The target is a bacterial YCII-related domain-containing protein: MRFMMLMIPLGYENAPPDVQLDPERVAAMMRYNEALKDAGVLITLDGLHPPSMGARVSFATGVPVVTDGPFVEAKEVLGGYWMIEVASREEAIAWAKKCPASPNEIIEIRQVQEMSDFPPDVQQAAAGLEELKK

The starting binder is a nanobody, numbered sequentially along its chain: QLQLQESGPGLVKPSETLSLTCTVSGGSILTSGYLWSWIRQPPGKGLEWIGHINSSRNTYYNPSLKNRVTISVDTSKNQFSLKLSSVTAADTAVYYCARLTGHMFAIDSRGQGTLVTVSS

A model of the two together, with the target as the first chain:
């Protein structure tokens, strides 16, 4: 089962491009990331720039509208993620609990959809498309 | 694709300065949002973060090493360097240069590593 662990640093919605760093947290986080790798559960991870460097595309008006960040009403924005492969939701939660996160950081755990989660007709359509590409 | 390559002496005498250079190709050290970092692995131990420099030339050092560490950049050569002063046998390790992603401190790319031995 694949899960995303989504890092949500509270206050990141207003963060400048230059991040203030706690050197002790750098070392602890690097050890945590190595533990995920050594256990064979880490697929990938990455950090995200703050919303001030991002954009949104909305479709509510019937045409695409671009809005540059930061986003005035945005709360609980992403600062980064891990993708992990584990046996259960409980195992994903157990890994998240080990993170040396700050008191103002939240890890949201979300299961990644697999093809087997879709109806058989969706699976058959995807297989038919691959055959047509031959 | 981004590549990092360590270079420098493999043998350093006690009390001298360890000096390494990381050459970056396939990307720019001026790209914002990354931490250009030195890490090491002493024999039989885990990874130890030494320090890093960002695109704005701000440096951050491991507090256990901070008085001995200098990290600098040479933008004309797309390189960043480590100086670790007053070395002892405890500084014997495999030294890696790496690019870390900001808030997560994820190792995005890493060099192959270079062994530095501190010995008389």
């Amino acid at each position: 089962m694949r899960f995303m662990m989504l890092m949500i640093p509270l206050g990141y919605e207003n963060a400048p491009p230059d991040v203030q760093l706690d050197p002790e947290r750098v070392a602890a986080m690097m050890r945590y990331n190595e533990a995920l790798k050594d256990a064979g559960v880490l697929i990938t991870l990455d950090g995200l720039h703050p919303p001030s460097m991002g954009a949104r595309v909305s479709f509510a008006t019937g045409v695409p509208v671009v809005t540059d960040g930061p986003f005035v009403e945005a709360k609980e924005v992403l600062g980064g993620y891990w993708m992990i492969e584990v046996a259960s939701r409980e195992e994903a939660i157990a890994w998240a609990k080990k993170c040396p996160a700050s008191p103002n950081e939240i890890i949201e755990i979300r299961q990644v959809q697999e093809m087997s989660d879709f109806p058989p007709d969706v699976q058959q359509a995807a297989a038919g498309l691959e055959e047509l590409k031959k | 694709q981004l590549q990092l390559q360590e270079s420098g002496p493999g043998l350093v005498k006690p009390s001298e300065t360890l000096s390494l250079t990381c050459t970056v190709s396939g990307g720019s050290i001026l790209t914002s949002g990354y931490l250009w970092s030195w890490i090491r692995q002493p024999p039989g131990k885990g990874l130890e973060w030494i320090g890093h420099i960002n695109s704005s030339r701000n440096t951050y050092y491991n507090p256990s090493l901070k008085n001995r560490v200098t990290i600098s950049v040479d933008t004309s050569k797309n390189q960043f360097s480590l100086k670790l002063s007053s070395v002892t046998a405890a500084d014997t390790a495999v030294y890696y240069c790496a690019r870390l992603t900001g808030h997560m401190f994820a190792i995005d790319s890493r060099g192959q590593g270079t062994l530095v031995t501190v010995s008389s």

All structures and binding outcomes here are computational predictions, and none has been measured.

What happens with G33W, which replaces a CDR1 glycine that only grazes target H49?

Result: The design is inferior by the score, so the starting nanobody remains the current lead. No reliable binding pose emerges, leaving no contacts to explain the loss.

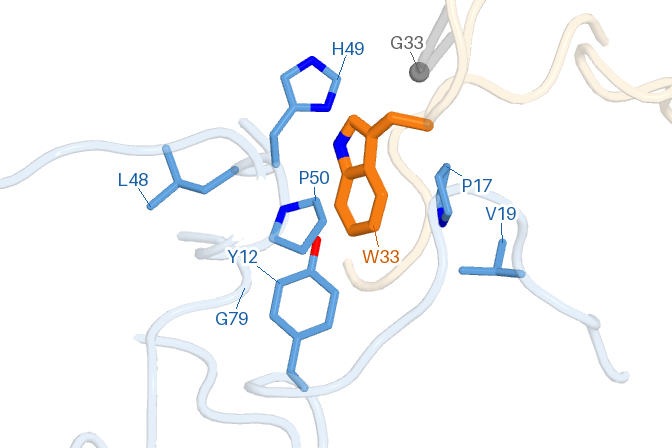
G33W is shown with the old residue in gray, the new one in orange, and target residues including Y12, P17, H49 and P50 in blue. These views use one predicted model apiece and draw its polar contacts as dashes; the text follows the consensus of the predictions, so the two can differ.

How does G33W fare together with Y60N in CDR2? Binder G33 brushes target H49, while binder Y60 lightly touches target V19 and L21.

Result: The pair is predicted to be harmful and is dropped. The binder's placement is uncertain, so the part played by Y60N is unclear.

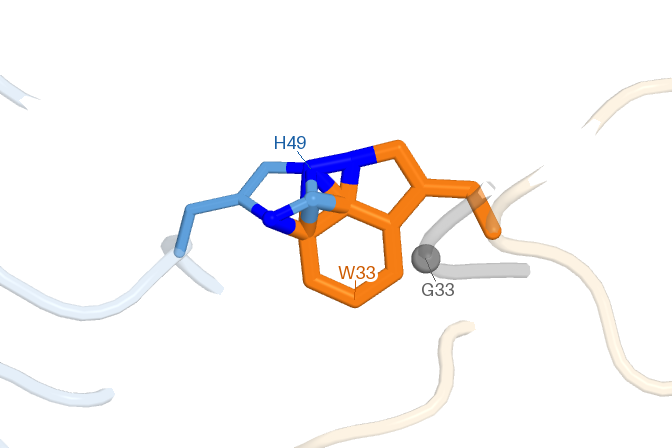
G33W is shown beside target H49.

What does L35Y do to a CDR1 position that rests against target L21?

Result: The mutation is predicted to be harmless but brings no gain, and the current lead stays. The tyrosine keeps the L21 contact and hydrogen bonds to the backbone of target V19, while binder S55 bonds to target D18. These bonds may only repay the cost of taking polar groups out of water.

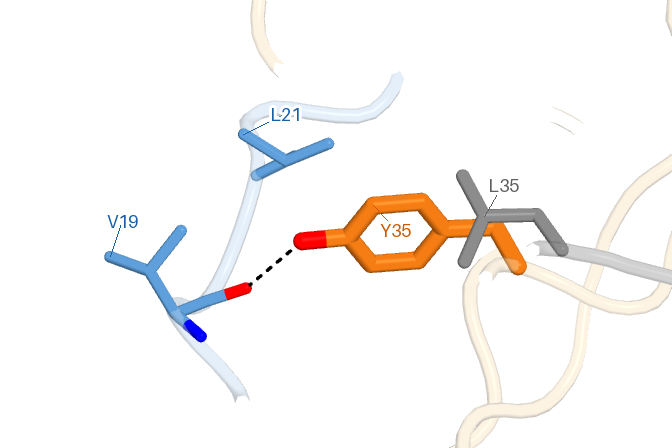
L35Y is shown with target V19 and L21.

What if G33D is combined with H52Q? The glycine sits at the edge of target H49, and the CDR2 histidine lies against target V26.

Result: This design is inferior by the score and is set aside. It has no dependable pose, and neither mutation can be singled out as the cause.

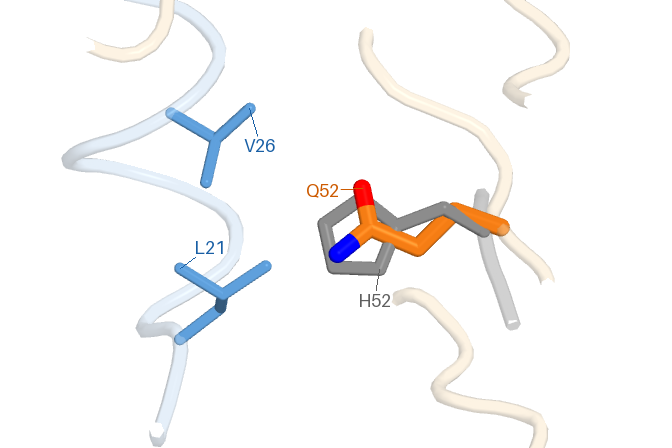
H52Q is shown with target L21 and V26.

How do G33Y and Y60N perform together, replacing residues that skim target H49 and target V19 and L21, respectively?

Result: The combination is predicted to be harmful, leaving the current lead unchanged. The modelled complex is too uncertain to show why.

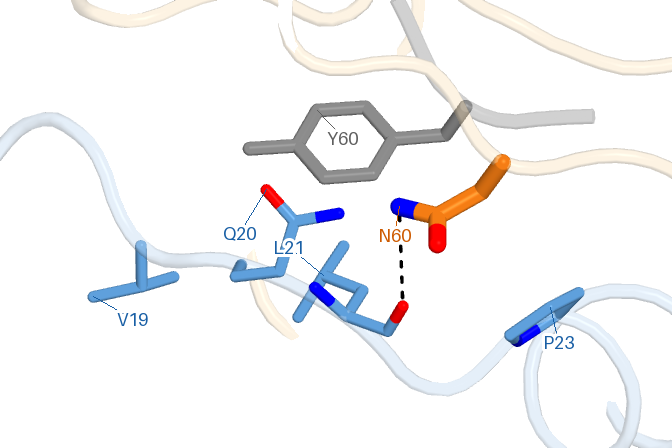
Y60N is shown near target V19, Q20, L21 and P23.

What follows from T101G, which removes a CDR3 side chain in faint contact with target D46 and G47?

Result: By the score, the design is inferior, so threonine stays. No convincing pose is found. Glycine may make the loop too flexible, though there are no contacts to support that inference.

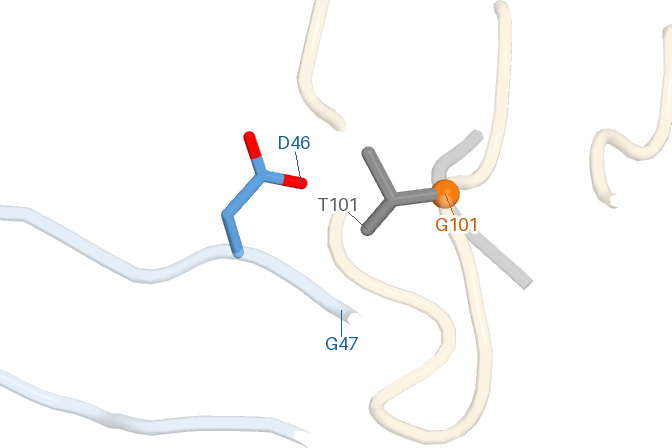
T101G is shown with target D46 and G47.

What happens when G33W is paired with G102Y in CDR3? Binder G33 grazes target H49, and binder G102 has no consistent partner on the target.

Result: The design is far superior by the score and becomes the current lead, with both mutations carried forward. Binder W33 packs against target Y12, P16, P17, H49, P50 and M53, a ring-rich patch suited to a broad aromatic side chain. Binder Y102 makes only glancing contacts, and binder H103 gains contact with target Y12 while losing its hydrogen bond to target E105. Since G33W alone is predicted to be harmful, replacing G102 may shape CDR3 in a way that lets the tryptophan settle.

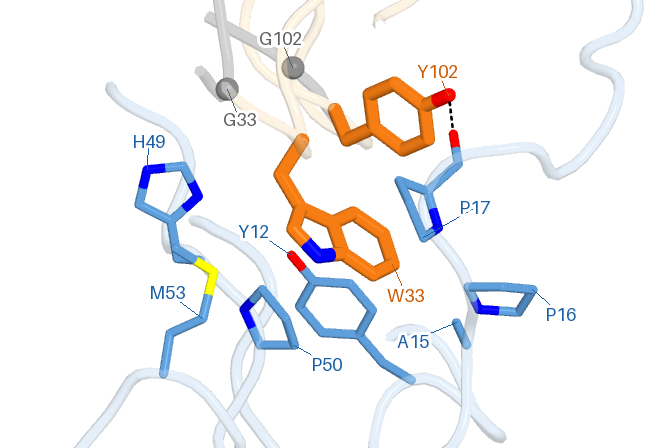
G33W and G102Y are shown with target Y12, A15, P16, P17, H49, P50 and M53.

What is the effect of H103I, at a CDR3 position now lying against target P9, Y12 and G79?

Result: The mutation is predicted to be helpful and joins the current lead. Isoleucine keeps the same partners, and neighboring binder M104 regains a contact with target G47. This largely nonpolar spot probably suits a hydrocarbon side chain better than a polar histidine ring.

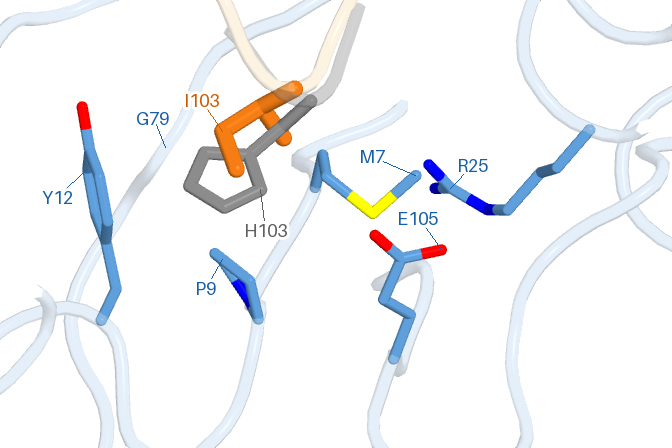
H103I is shown among target residues including P9, Y12, G79 and E105.

How does W33F fare, given that the binder's tryptophan covers target Y12, A15, P16, P17, H49, P50 and M53?

Result: Phenylalanine is inferior by the score, and tryptophan is retained. The smaller ring loses target A15, P16 and H49, although binder S32 picks up target P17. The patch seems to need the full span of the indole.

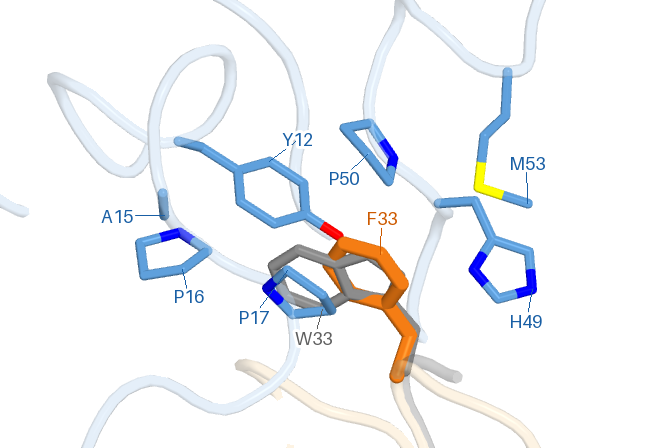
W33F is shown against target Y12, A15, P16, P17, H49, P50 and M53.

What about M104R? This CDR3 methionine nestles among target M7, D46, G47, G80, Y81 and W82, and its backbone hydrogen bonds to target N33.

Result: The mutation is predicted to be very harmful and is discarded. The binder no longer has a reliable pose. A likely reason is that this mostly nonpolar pocket accommodates a bulky, charged group poorly, even with target D46 nearby.

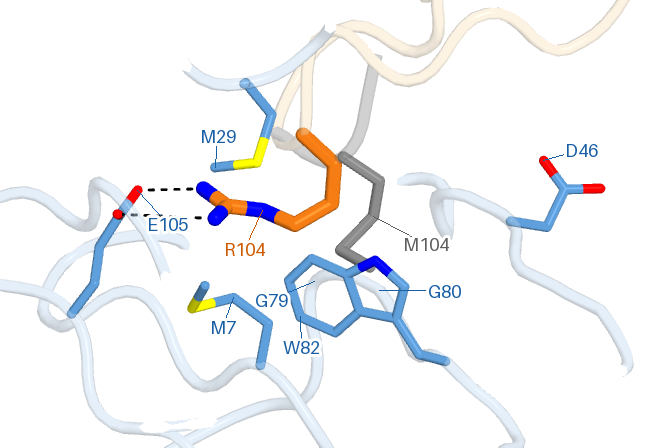
M104R is shown with target residues including M7, D46, G80 and W82.

What does Y60N do by itself in the current lead, where the CDR2 tyrosine leans on target Q20 and L21?

Result: Superior by the score, this design becomes the current lead. Binder N60 hydrogen bonds to the backbone of target L21 and touches target P23, while binder N58 gains a bond to the backbone of target D18. The short amide plausibly lets CDR2 fit along this stretch of main chain. The earlier losing pairs containing Y60N were thus a poor guide to its effect here.

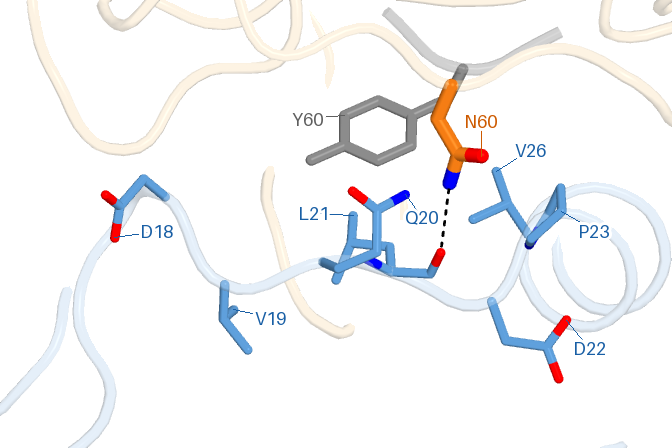
Y60N is shown alongside target residues including D18, Q20, L21 and P23.

How does I103R affect the CDR3 position that meets target P9, Y12 and G79?

Result: Arginine is predicted to be harmful, so isoleucine stays. The same partners remain, and CDR2 even adds hydrogen bonds to target D18 and Q20. The contacts alone do not explain the loss, but placing a charge against a nonpolar surface may be costly.

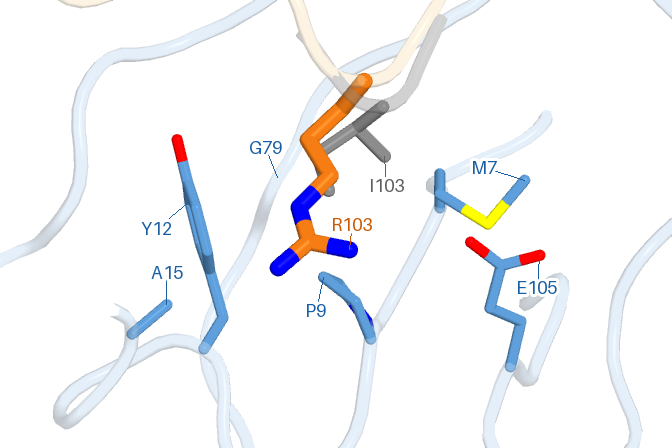
I103R is shown with target residues including P9, Y12, G79 and E105.

What comes of T101L, now that this CDR3 threonine sits against target G47?

Result: The design is far inferior by the score and is not kept. Leucine reaches target D46 as well as G47, and CDR2 gains contacts. However, binder W33 loses target P16, binder M104 loses target G47, and binder Y102 loses a hydrogen bond to target P17. The extra bulk may push these neighbors out of place.

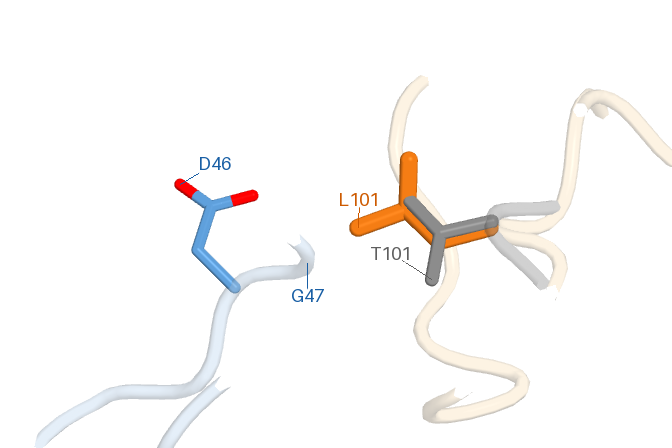
T101L is shown beside target D46 and G47.

What happens with Y102V, which replaces the CDR3 tyrosine that hydrogen bonds to the backbone of target P17?

Result: The two designs are about level by the score, and the current lead keeps tyrosine. Valine only brushes target Y12. Binder contacts with target P16 and G79 disappear, while binder N54 and S56 engage target D18, perhaps compensating. The tyrosine's ring and hydrogen bond appear dispensable.

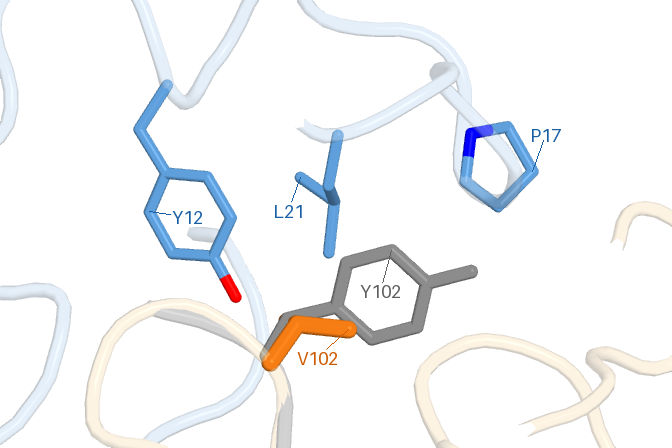
Y102V is shown with target Y12, P17 and L21.

How does S56R fare, at a CDR2 serine that scarcely reaches target D18?

Result: The mutation is predicted to be harmless, with no advantage, and is not adopted. Arginine lies against target D18 and forms a salt bridge with it. Competition from water and the cost of ordering a long side chain may cancel the benefit.

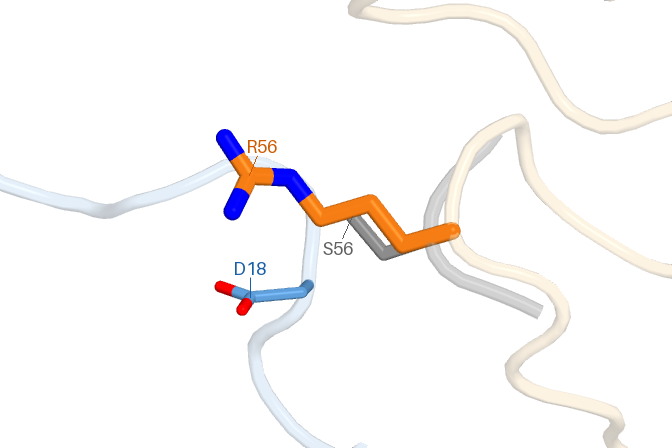
S56R is shown next to target D18.

What if W33G and I103H restore two starting residues? Binder W33 spans target Y12, A15, P16, P17, H49, P50 and M53, and binder I103 meets target P9, Y12 and G79.

Result: The pair is predicted to be very harmful, and the current lead stands. Glycine makes no lasting contact, and histidine keeps target P9 and Y12 but loses G79. Lost packing probably outweighs new CDR2 contacts with target D18, though this design cannot divide the loss between the mutations.

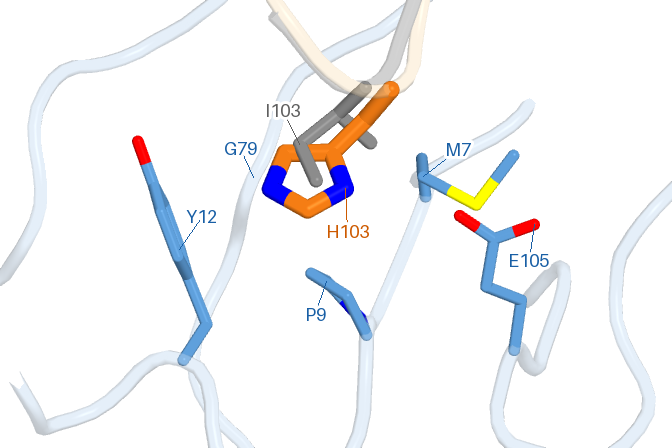
I103H is shown with target M7, P9, Y12, G79 and E105.

The best design overall carries G33W, Y60N, G102Y and H103I, has a confidently predicted interface, and is far superior to the start by the score: QLQLQESGPGLVKPSETLSLTCTVSGGSILTSWYLWSWIRQPPGKGLEWIGHINSSRNTNYNPSLKNRVTISVDTSKNQFSLKLSSVTAADTAVYYCARLTYIMFAIDSRGQGTLVTVSS

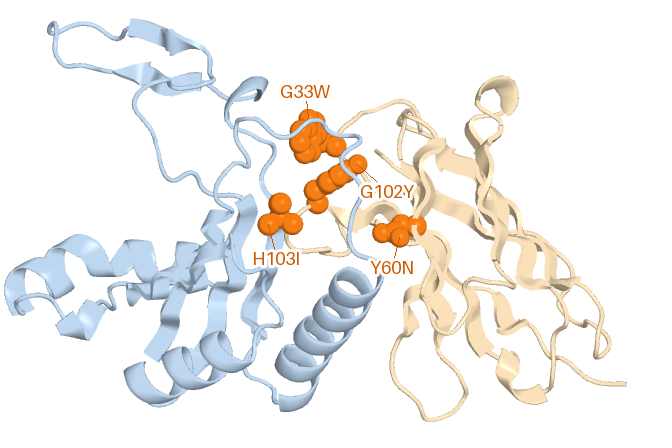
The whole final complex is shown with the target in pale blue, the binder in pale orange, and the side chains of G33W, Y60N, G102Y and H103I as orange spheres.

For this target, the predictions favor well-fitted nonpolar side chains in CDR1 and CDR3. On the binder, that means tryptophan at 33 across the patch around target P17, H49 and P50, isoleucine at 103 against target P9 and Y12, and methionine at 104 in the pocket lined by target M7, Y81 and W82. The tryptophan pays off only in designs where binder G102 is also replaced, with tyrosine and valine serving about equally. Binder W49 and F105 add packing on the target helix around V26, though neither is varied here.

The predictions also favor compact polar residues at two binder positions: asparagine at 60, to bond with the target's backbone, and threonine at 101, where both glycine and leucine do worse. They argue against shrinking the ring at 33 or putting arginine at 103 or 104. An extra hydrogen bond or salt bridge near target D18 is not enough by itself to improve predicted binding.